The binder covered an acidic patch of its target, a DUF6273 domain-containing protein from an unclassified Butyrivibrio, where a helical face rich in carboxylates meets loops bearing hydrophobic side chains. All binding described here was predicted by a model of the structures, and none was measured in an assay.

Target sequence: MQLNGKMKYTIEEFKVQAKASTLKVGDRLITEDIAGKAVFEVAEIRKKYIYMVRRYCLPDDYDQTHDDLMDFLNNEYLDTLPQDLKNIMGKREGSRIFVPWFKEVFGEREDCGWADQSKGKQWKLFKKGYGRIRLNASKRGCSRFVWLASPYVSNSTYFCIVGTSGAPGGSYASNSYGVLPCFKVNRKAIAEQSA

Starting nanobody, numbered sequentially like the target: EVQLVESGGGLVQAGGSLRLFCAASGFTVSDYHMAWLRQAPGKRREWVALIKDDGTIFYADSVKDRFTISRDNAKNTVSLQMNSLKPEDTAIYFCARAKGLKYDLWGQGTQVTVSS

Predicted structure:
């Protein structure tokens, strides 16, 4: 049964829907991670990949100093996820787990010349401003600052964030903010598996 | 006063086994997430295994089915049983404590060397 145009899937159901090309942006994958229960939303559907974002931040904040966040996400967090999910993940710049780039959330913003906008393309999930608010950082719609992977153009010790209102912003890498793990599903990997 | 002390490291031949122990003082291990991490020469520190305060256990893919993490609440210790050891398991092994996602207390480490 479909409510509000959004469906909830187990990993097995998700793979069936992905193979059948019937997934929609906003559909949810229900699974487990280090925090217990985890919900990932379909953020964008592209030719090769389906982009997934955790609906809520991880339970604790993290800083972006010394590549520690990316190391945690890809050396500990990744291995808390179910194997059948990991088997269908693609890589972005050598990593299976990432956080969004500025442009994936906000699109190209002429008023944000301070943000590195060289990578990515806006995800459909984030095109409407209130969609960014609904996914911003915290459980139950309470807002938190959320890390993006994009640095400032002029200062690599600053990284972009999503503000509590869903607006773009930035902060020192040493501050701790919410983390929304992302991955992309390799559609070829799903097509090559038995359903 | 609050500390973690690892023991049980040593030299072992490939295919062999070792058991590491981590003794905690100044806090109760079952109130925290407890983990083993390792660092080989010239490499970054690598997570190995985790036991959450609620008893849920996770392993790095590289050690799954070979290593077993366990917790003895009566002795306030965490252990790592390492079987079928390979030369690539050679590292300093650290016990660590976390309340959330980041480790806030580390032991000094114990050396494990696996010869071919």
């Amino acid at each position: 049964m479909q409510l509000n145009g959004k469906m909830k899937y187990t990993i097995e159901e998700f793979k069936v829907q992905a193979k059948a090309s019937t997934l929609k942006v906003g559909d949810r994958l229900i699974t487990e991670d280090i925090a217990g229960k985890a919900v990932f939303e379909v953020a964008e559907i592209r030719k090769k990949y389906i982009y997934m974002v955790r609906r809520y931040c991880l339970p604790d904040d993290y800083d972006q100093t010394h590549d520690d966040l990316m190391d945690f996400l890809n050396n500990e967090y990744l291995d808390t996820l179910p194997q059948d999910l990991k088997n269908i993940m693609g890589k972005r710049e050598g990593s299976r787990i990432f956080v969004p780039w500025f442009k994936e959330v906000f699109g190209e913003r002429e008023d944000c010349g301070w943000a590195d906008q060289s990578k990515g393309k806006q995800w459909k999930l984030f095109k409407k401003g209130y969609g960014r608010i609904r996914l911003n950082a915290s459980k139950r719609g309470c807002s938190r600052f959320v890390w993006l992977a994009s640095p400032y153009v002029s200062n690599s010790t600053y990284f972009c964030i999503v503000g509590t209102s869903g607006a773009p912003g930035g902060s020192y890498a040493s501050n701790s903010y919410g983390v929304l793990p992302c991955f992309k599903v390799n559609r070829k990997a799903i097509a090559e598996q038995s359903a | 006063e609050v500390q973690l002390v690892e023991s049980g490291g040593g030299l072992v031949q490939a295919g062999g086994s070792l058991r590491l122990f981590c003794a905690a003082s100044g806090f109760t291990v079952s109130d925290y997430h407890m983990a083993w991490l390792r660092q080989a020469p010239g490499k970054r520190r690598e997570w190995v295994a985790l036991i959450k305060d609620d008893g849920t256990i996770f392993y790095a893919d590289s050690v799954k089915d070979r290593f077993t993490i366990s917790r003895d609440n009566a002795k306030n210790t965490v252990s790592l049983q390492m079987n079928s050891l390979k030369p690539e398991d050679t590292a300093i092994y650290f016990c660590a404590r976390a309340k959330g996602l980041k480790y806030d207390l580390w032991g000094q480490g114990t050396q494990v060397t696996v010869s071919s």

The binder's CDR2 met the target's loop residue I34, while CDR3 reached target L58, D60, Y62, F72 and E76. The framework lay along the helical face, with binder R44 and D61 forming salt bridges to target D71 and K86. Each variant carried replacements in the binder and was compared with the parent sequence, the best design up to that point.

Y59L+G100N+Y103W was far inferior by the score. In the parent sequence, Y59 in CDR2 and G100 in CDR3 only grazed target D79 and D60, but Y103 in CDR3 both hydrogen-bonded to target E76 and lay against it. Tryptophan lacks tyrosine's hydroxyl, which may have mattered, although the variant had no reliable pose in which to check.

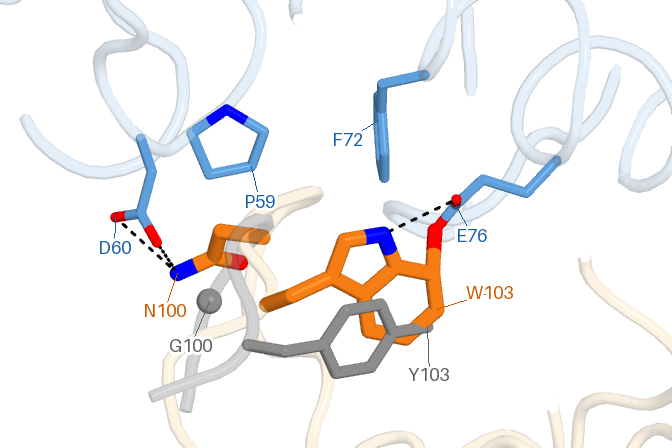
Y103W and G100N near target D60, F72 and E76, with old side chains gray, new ones orange and target residues blue. Each close-up shows one of several predicted models, with close polar atoms joined by dashes; some don't hold up in repeat predictions, and the text doesn't count them.

G100N+Y103Q also proved much inferior, with no dependable placement on the target. Glutamine can donate a hydrogen bond but offers no ring to rest on target E76. Asparagine at 100, shared with the previous variant, could equally have been responsible, since glycine permits backbone angles that other residues resist.

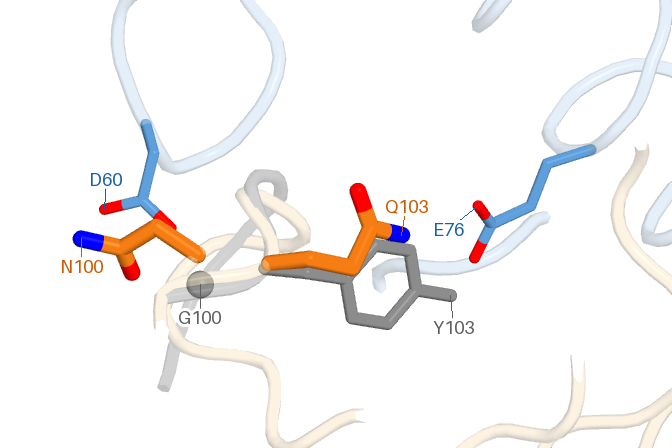
G100N and Y103Q beside target D60 and E76.

L50V+F58I, both in CDR2, scored as greatly inferior. Binder L50 and F58 had enclosed target I34, with F58 also touching target T80. The replacements were hydrophobic but smaller and beta-branched, and the model could no longer place the binder, suggesting that reach and shape mattered here.

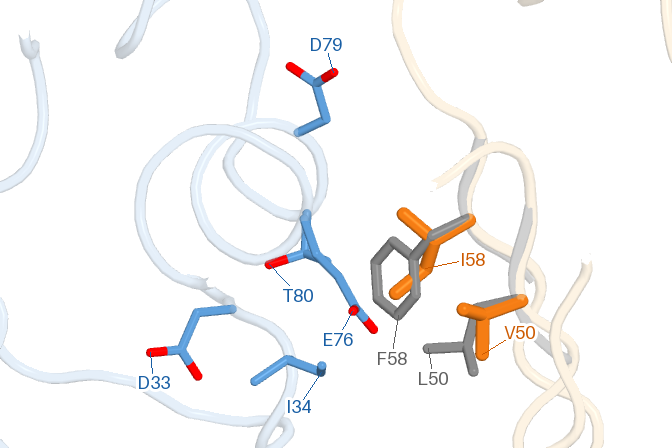
F58I and L50V near target I34 and T80.

L50S+Y103F was inferior by a wide margin and yielded no trustworthy complex. Serine put a small polar group where leucine had covered target I34, while phenylalanine removed the hydroxyl suited to bonding with target E76. Either loss might have sufficed.

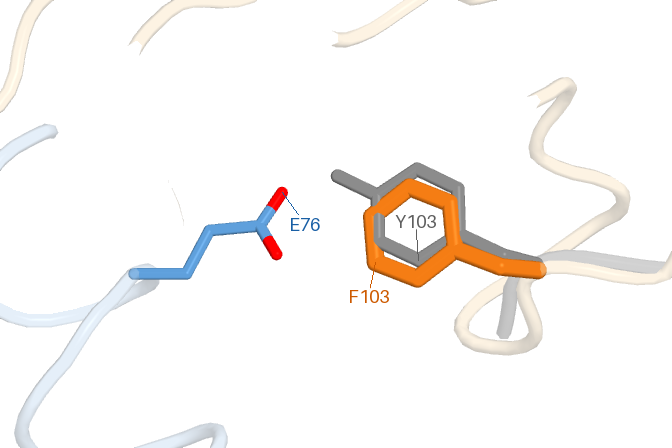
Y103F beside target E76.

A98G was superior by the score and became the parent sequence. Neither alanine nor glycine at this CDR3 position made a lasting target contact, so the contacts did not explain the gain. Removing the methyl group may have let the loop settle more comfortably.

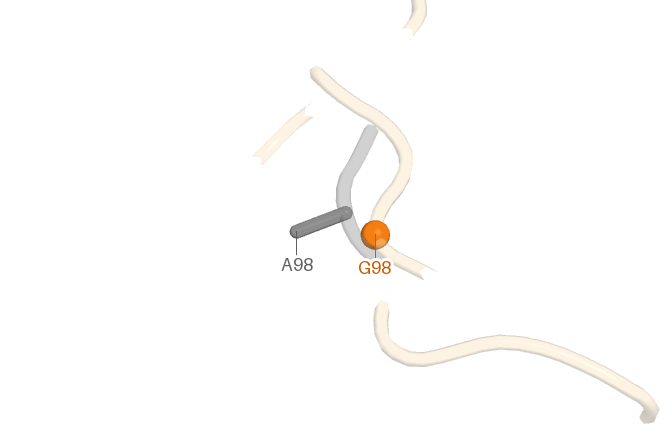
A98G, with no target residue close enough to be drawn.

L50W+L101R came out far inferior, without a credible pose. In CDR3, L101 had nestled against target I34, L58 and F72, with a backbone hydrogen bond to target D60. Arginine might seem suited to an acidic target, but this spot was largely hydrophobic. Tryptophan at 50 may also have crowded target I34.

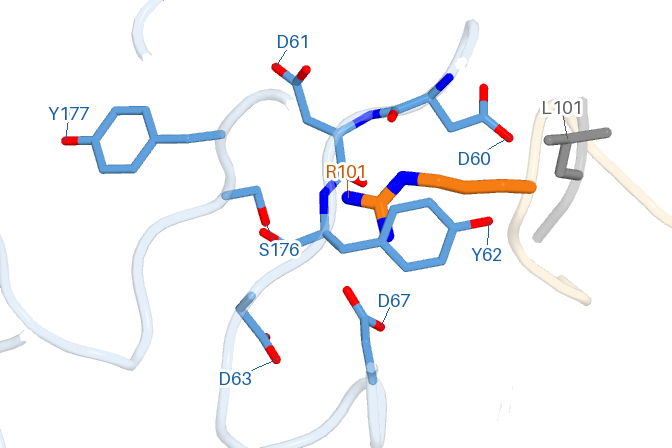
L101R near target D60, Y62 and D63.

With L50M+K102H, the score marked the variant as much inferior, and its placement was uncertain. Methionine exchanged the branched leucine on target I34 for a more flexible chain. In CDR3, histidine replaced the long lysine that had lain on target Y62, probably giving up a positive charge in acidic surroundings.

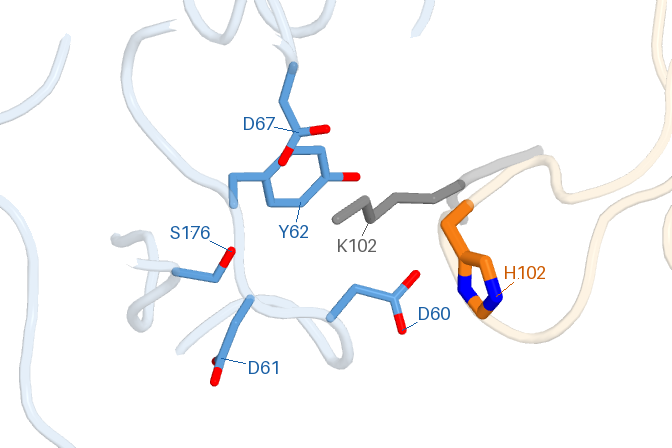
K102H near target D60 and Y62.

Y59H+L101P was superior and became the parent sequence. Histidine brushed target D79 as lightly as tyrosine had. Proline rested on target Y62 and F72, giving up leucine's contacts with target I34, L58 and D60. Its neighbours shifted too: binder K99 gained packing on target I34 and a salt bridge to target D60, and the G100 backbone hydrogen-bonded to target E76. Meanwhile, binder K102 and Y103 lost their packing on target Y62 and E76, though Y103 kept its hydrogen bond. Proline may have favored a different loop shape, but neither replacement was tested alone.

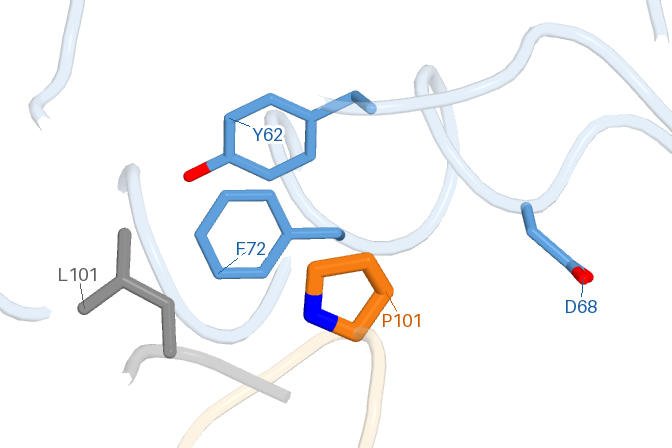
L101P beside target Y62 and F72.

F58W+Y103V was far inferior by the score, leaving the binder without a settled position. Valine could not supply the side-chain hydrogen bond from 103 to target E76, and tryptophan may have been too large for the space by target I34 and T80.

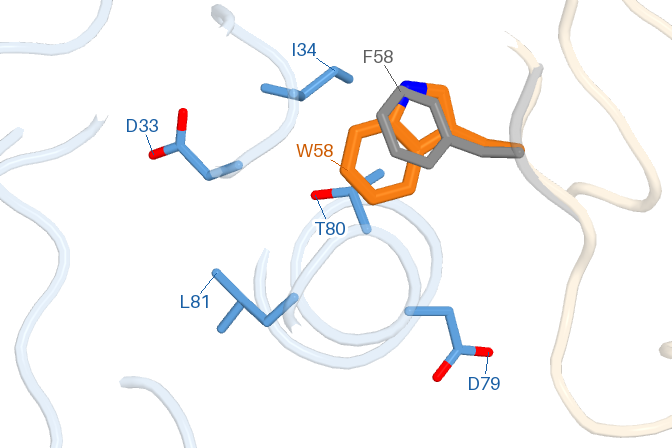
F58W near target I34 and T80.

K52H+G100K likewise scored as greatly inferior, with no reliable pose. In CDR2, K52 had hydrogen-bonded to the backbone of target I34, a reach that the shorter histidine might not match. Lysine at 100 offered a charge complementary to the target, but added bulk where the binder's backbone approached target E76.

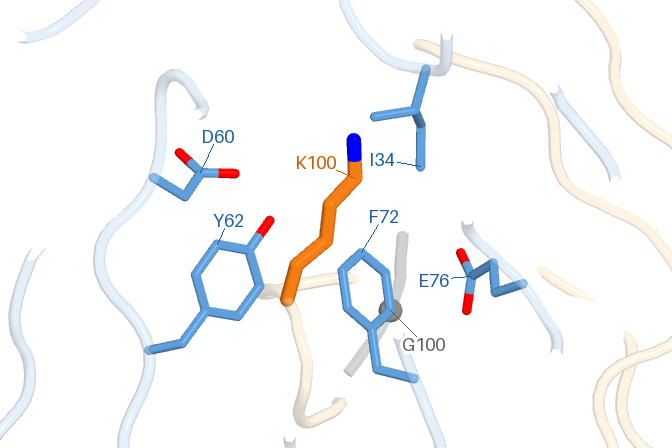
G100K near target D60, F72 and E76.

K52L+G98R+P101Y was inferior by a large margin and could not be placed with confidence. Leucine had no side-chain donor for the backbone of target I34. Arginine filled a position where removing a methyl group had helped, and tyrosine put a large ring where the compact proline had met target Y62 and F72. Any of these could have upset the fit.

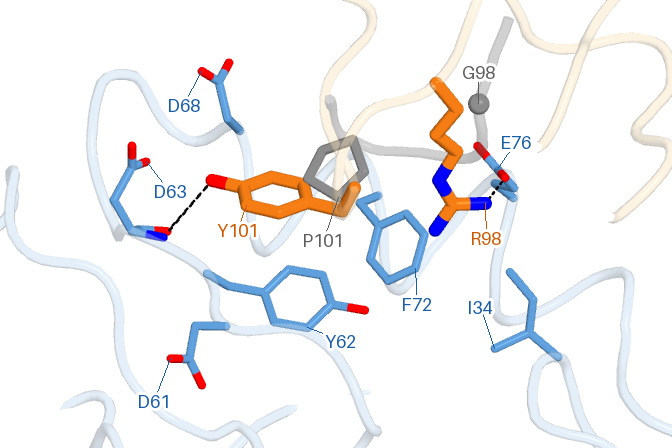
P101Y and G98R near target I34, Y62 and F72.

For K52D+F58N+G100L, the result was a much inferior score and no convincing complex. Aspartate replaced the donor to target I34 with a negative charge facing an acidic protein. Asparagine withdrew the aromatic cover from target I34 and T80, and leucine may have crowded the backbone bond from 100 to target E76.

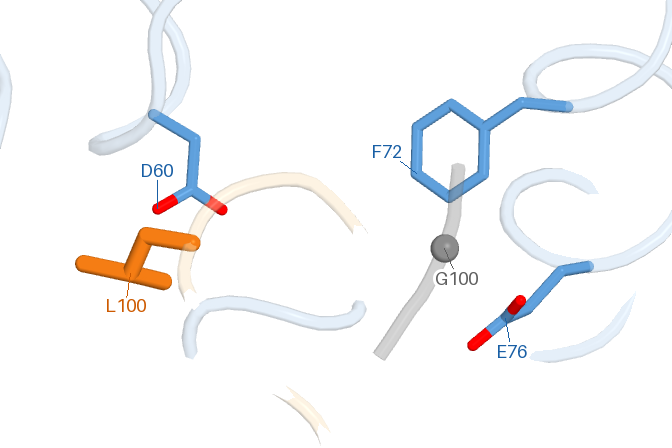
G100L near target D60, F72 and E76.

F58L+P101L was far inferior, again lacking a dependable pose. Leucine at 101 had been accommodated in earlier parent sequences, so suspicion fell more on position 58, where the flat ring against target I34 and T80 was lost. The pair alone could not settle this.

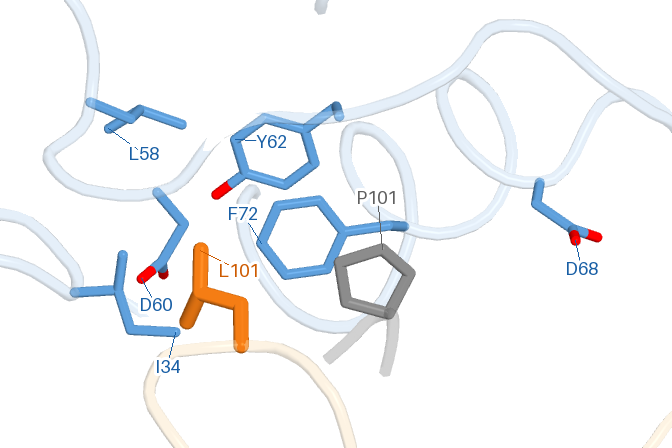
P101L near target L58, Y62 and F72.

H33N+D53S+P101L was superior by the score and became the parent sequence. Positions 33 in CDR1 and 53 in CDR2 made no persistent target contact before or after. Leucine at 101 kept proline's contacts with target Y62 and F72 and added target L58 and D60. Binder K102 and Y103 regained their packing on target Y62 and E76, while the K99 contacts and the G100 backbone bond disappeared, and binder K64 came near the like-charged target K86. Broader packing may have helped, as may shedding an aspartate against an acidic target, but the credit could not be divided.

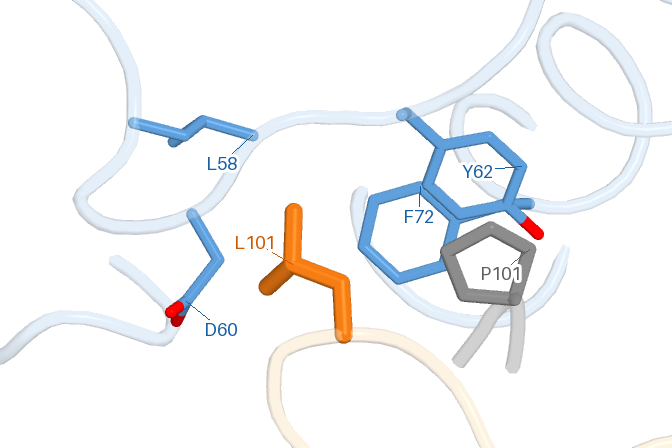
P101L beside target L58, D60, Y62 and F72.

G100S+Y103F scored as much inferior, with no secure placement. Both changes were small: serine added a short side chain where glycine skimmed target D60, and phenylalanine kept the ring but dropped the hydroxyl facing target E76. This suggested little tolerance at one or both positions.

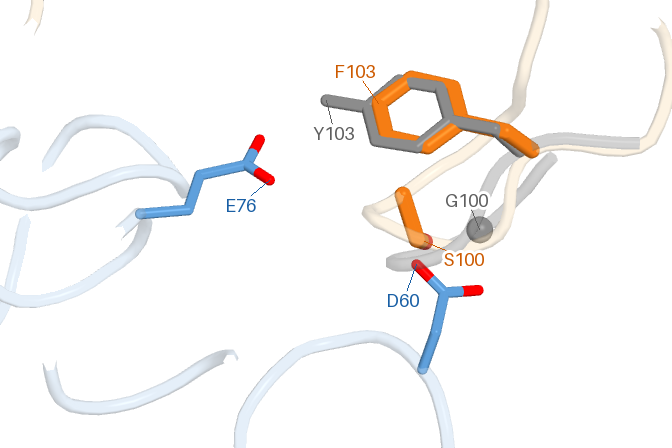
Y103F and G100S beside target D60 and E76.

F58L on its own was far inferior by the score, and the model found no reliable pose. This isolated position 58: leucine, though hydrophobic, did not substitute for phenylalanine on target I34 and T80. The ring's size and shape probably mattered, and its loss could account for the earlier F58L+P101L result.

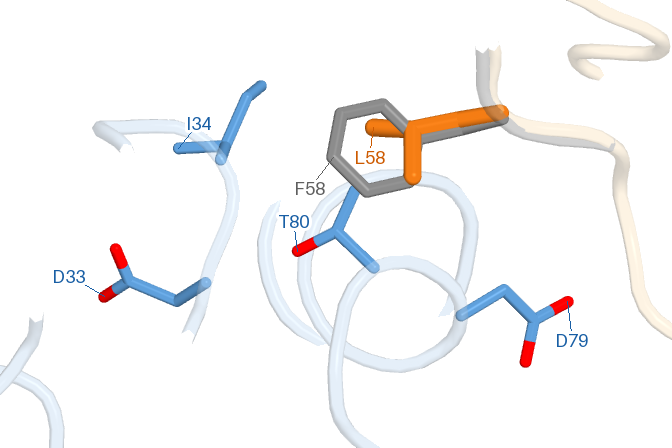
F58L near target I34 and T80.

G100K+K102W proved greatly inferior and gave no credible complex. In this parent sequence, K102 both lay on target Y62 and formed a salt bridge with target D63, which tryptophan could not do. A new lysine at 100, near target D60, did not compensate and may itself have strained the loop.

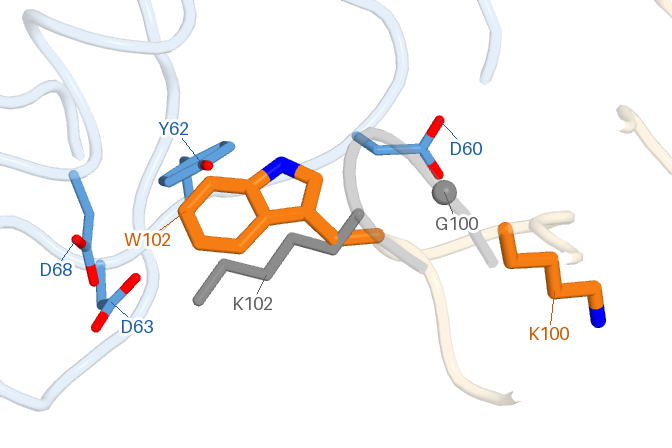
K102W and G100K near target D60, Y62 and D63.

The best design overall came from the H33N+D53S+P101L variant and differed from the start by H33N+D53S+Y59H+A98G. It was far superior to the start by the score, although its predicted interface was only moderately confident.

Final sequence: EVQLVESGGGLVQAGGSLRLFCAASGFTVSDYNMAWLRQAPGKRREWVALIKSDGTIFHADSVKDRFTISRDNAKNTVSLQMNSLKPEDTAIYFCARGKGLKYDLWGQGTQVTVSS

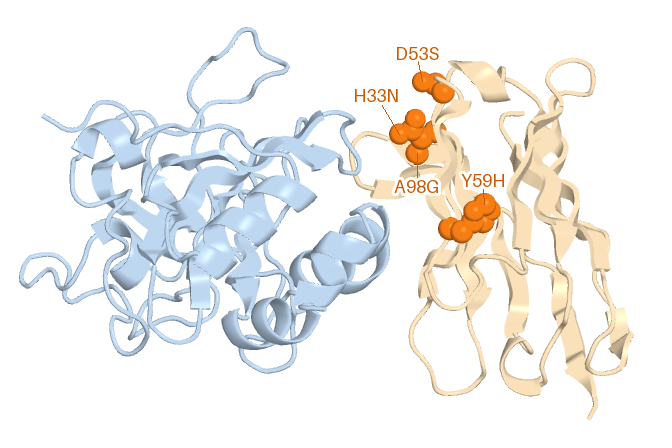
The whole final complex, with the target pale blue, the binder pale orange and the side chains that differ from the start as orange spheres.

Against this target, the predictions favored a binder that surrounds target I34 with leucine at 50, phenylalanine at 58 and a lysine at 52 that reaches its backbone. In CDR3, they favored glycine at 98 and 100, leucine or proline at 101 against target Y62 and F72, lysine at 102 for target Y62 and D63, and tyrosine at 103 for target E76. Binder R44, W47 and D61 held the helical face through target D71, E76, D79 and K86, but were never varied.

The predictions argued against losing the ring at 58, adding a side chain at 100, dropping the hydroxyl at 103, or placing positive charge at 100 or 101 merely because the target is acidic. Only A98G and F58L were tested singly, so the other preferences remained inferences from combined replacements. The lasting changes all lay at positions with little or no target contact, which suggests preserving the contacting side chains and adjusting the residues around them.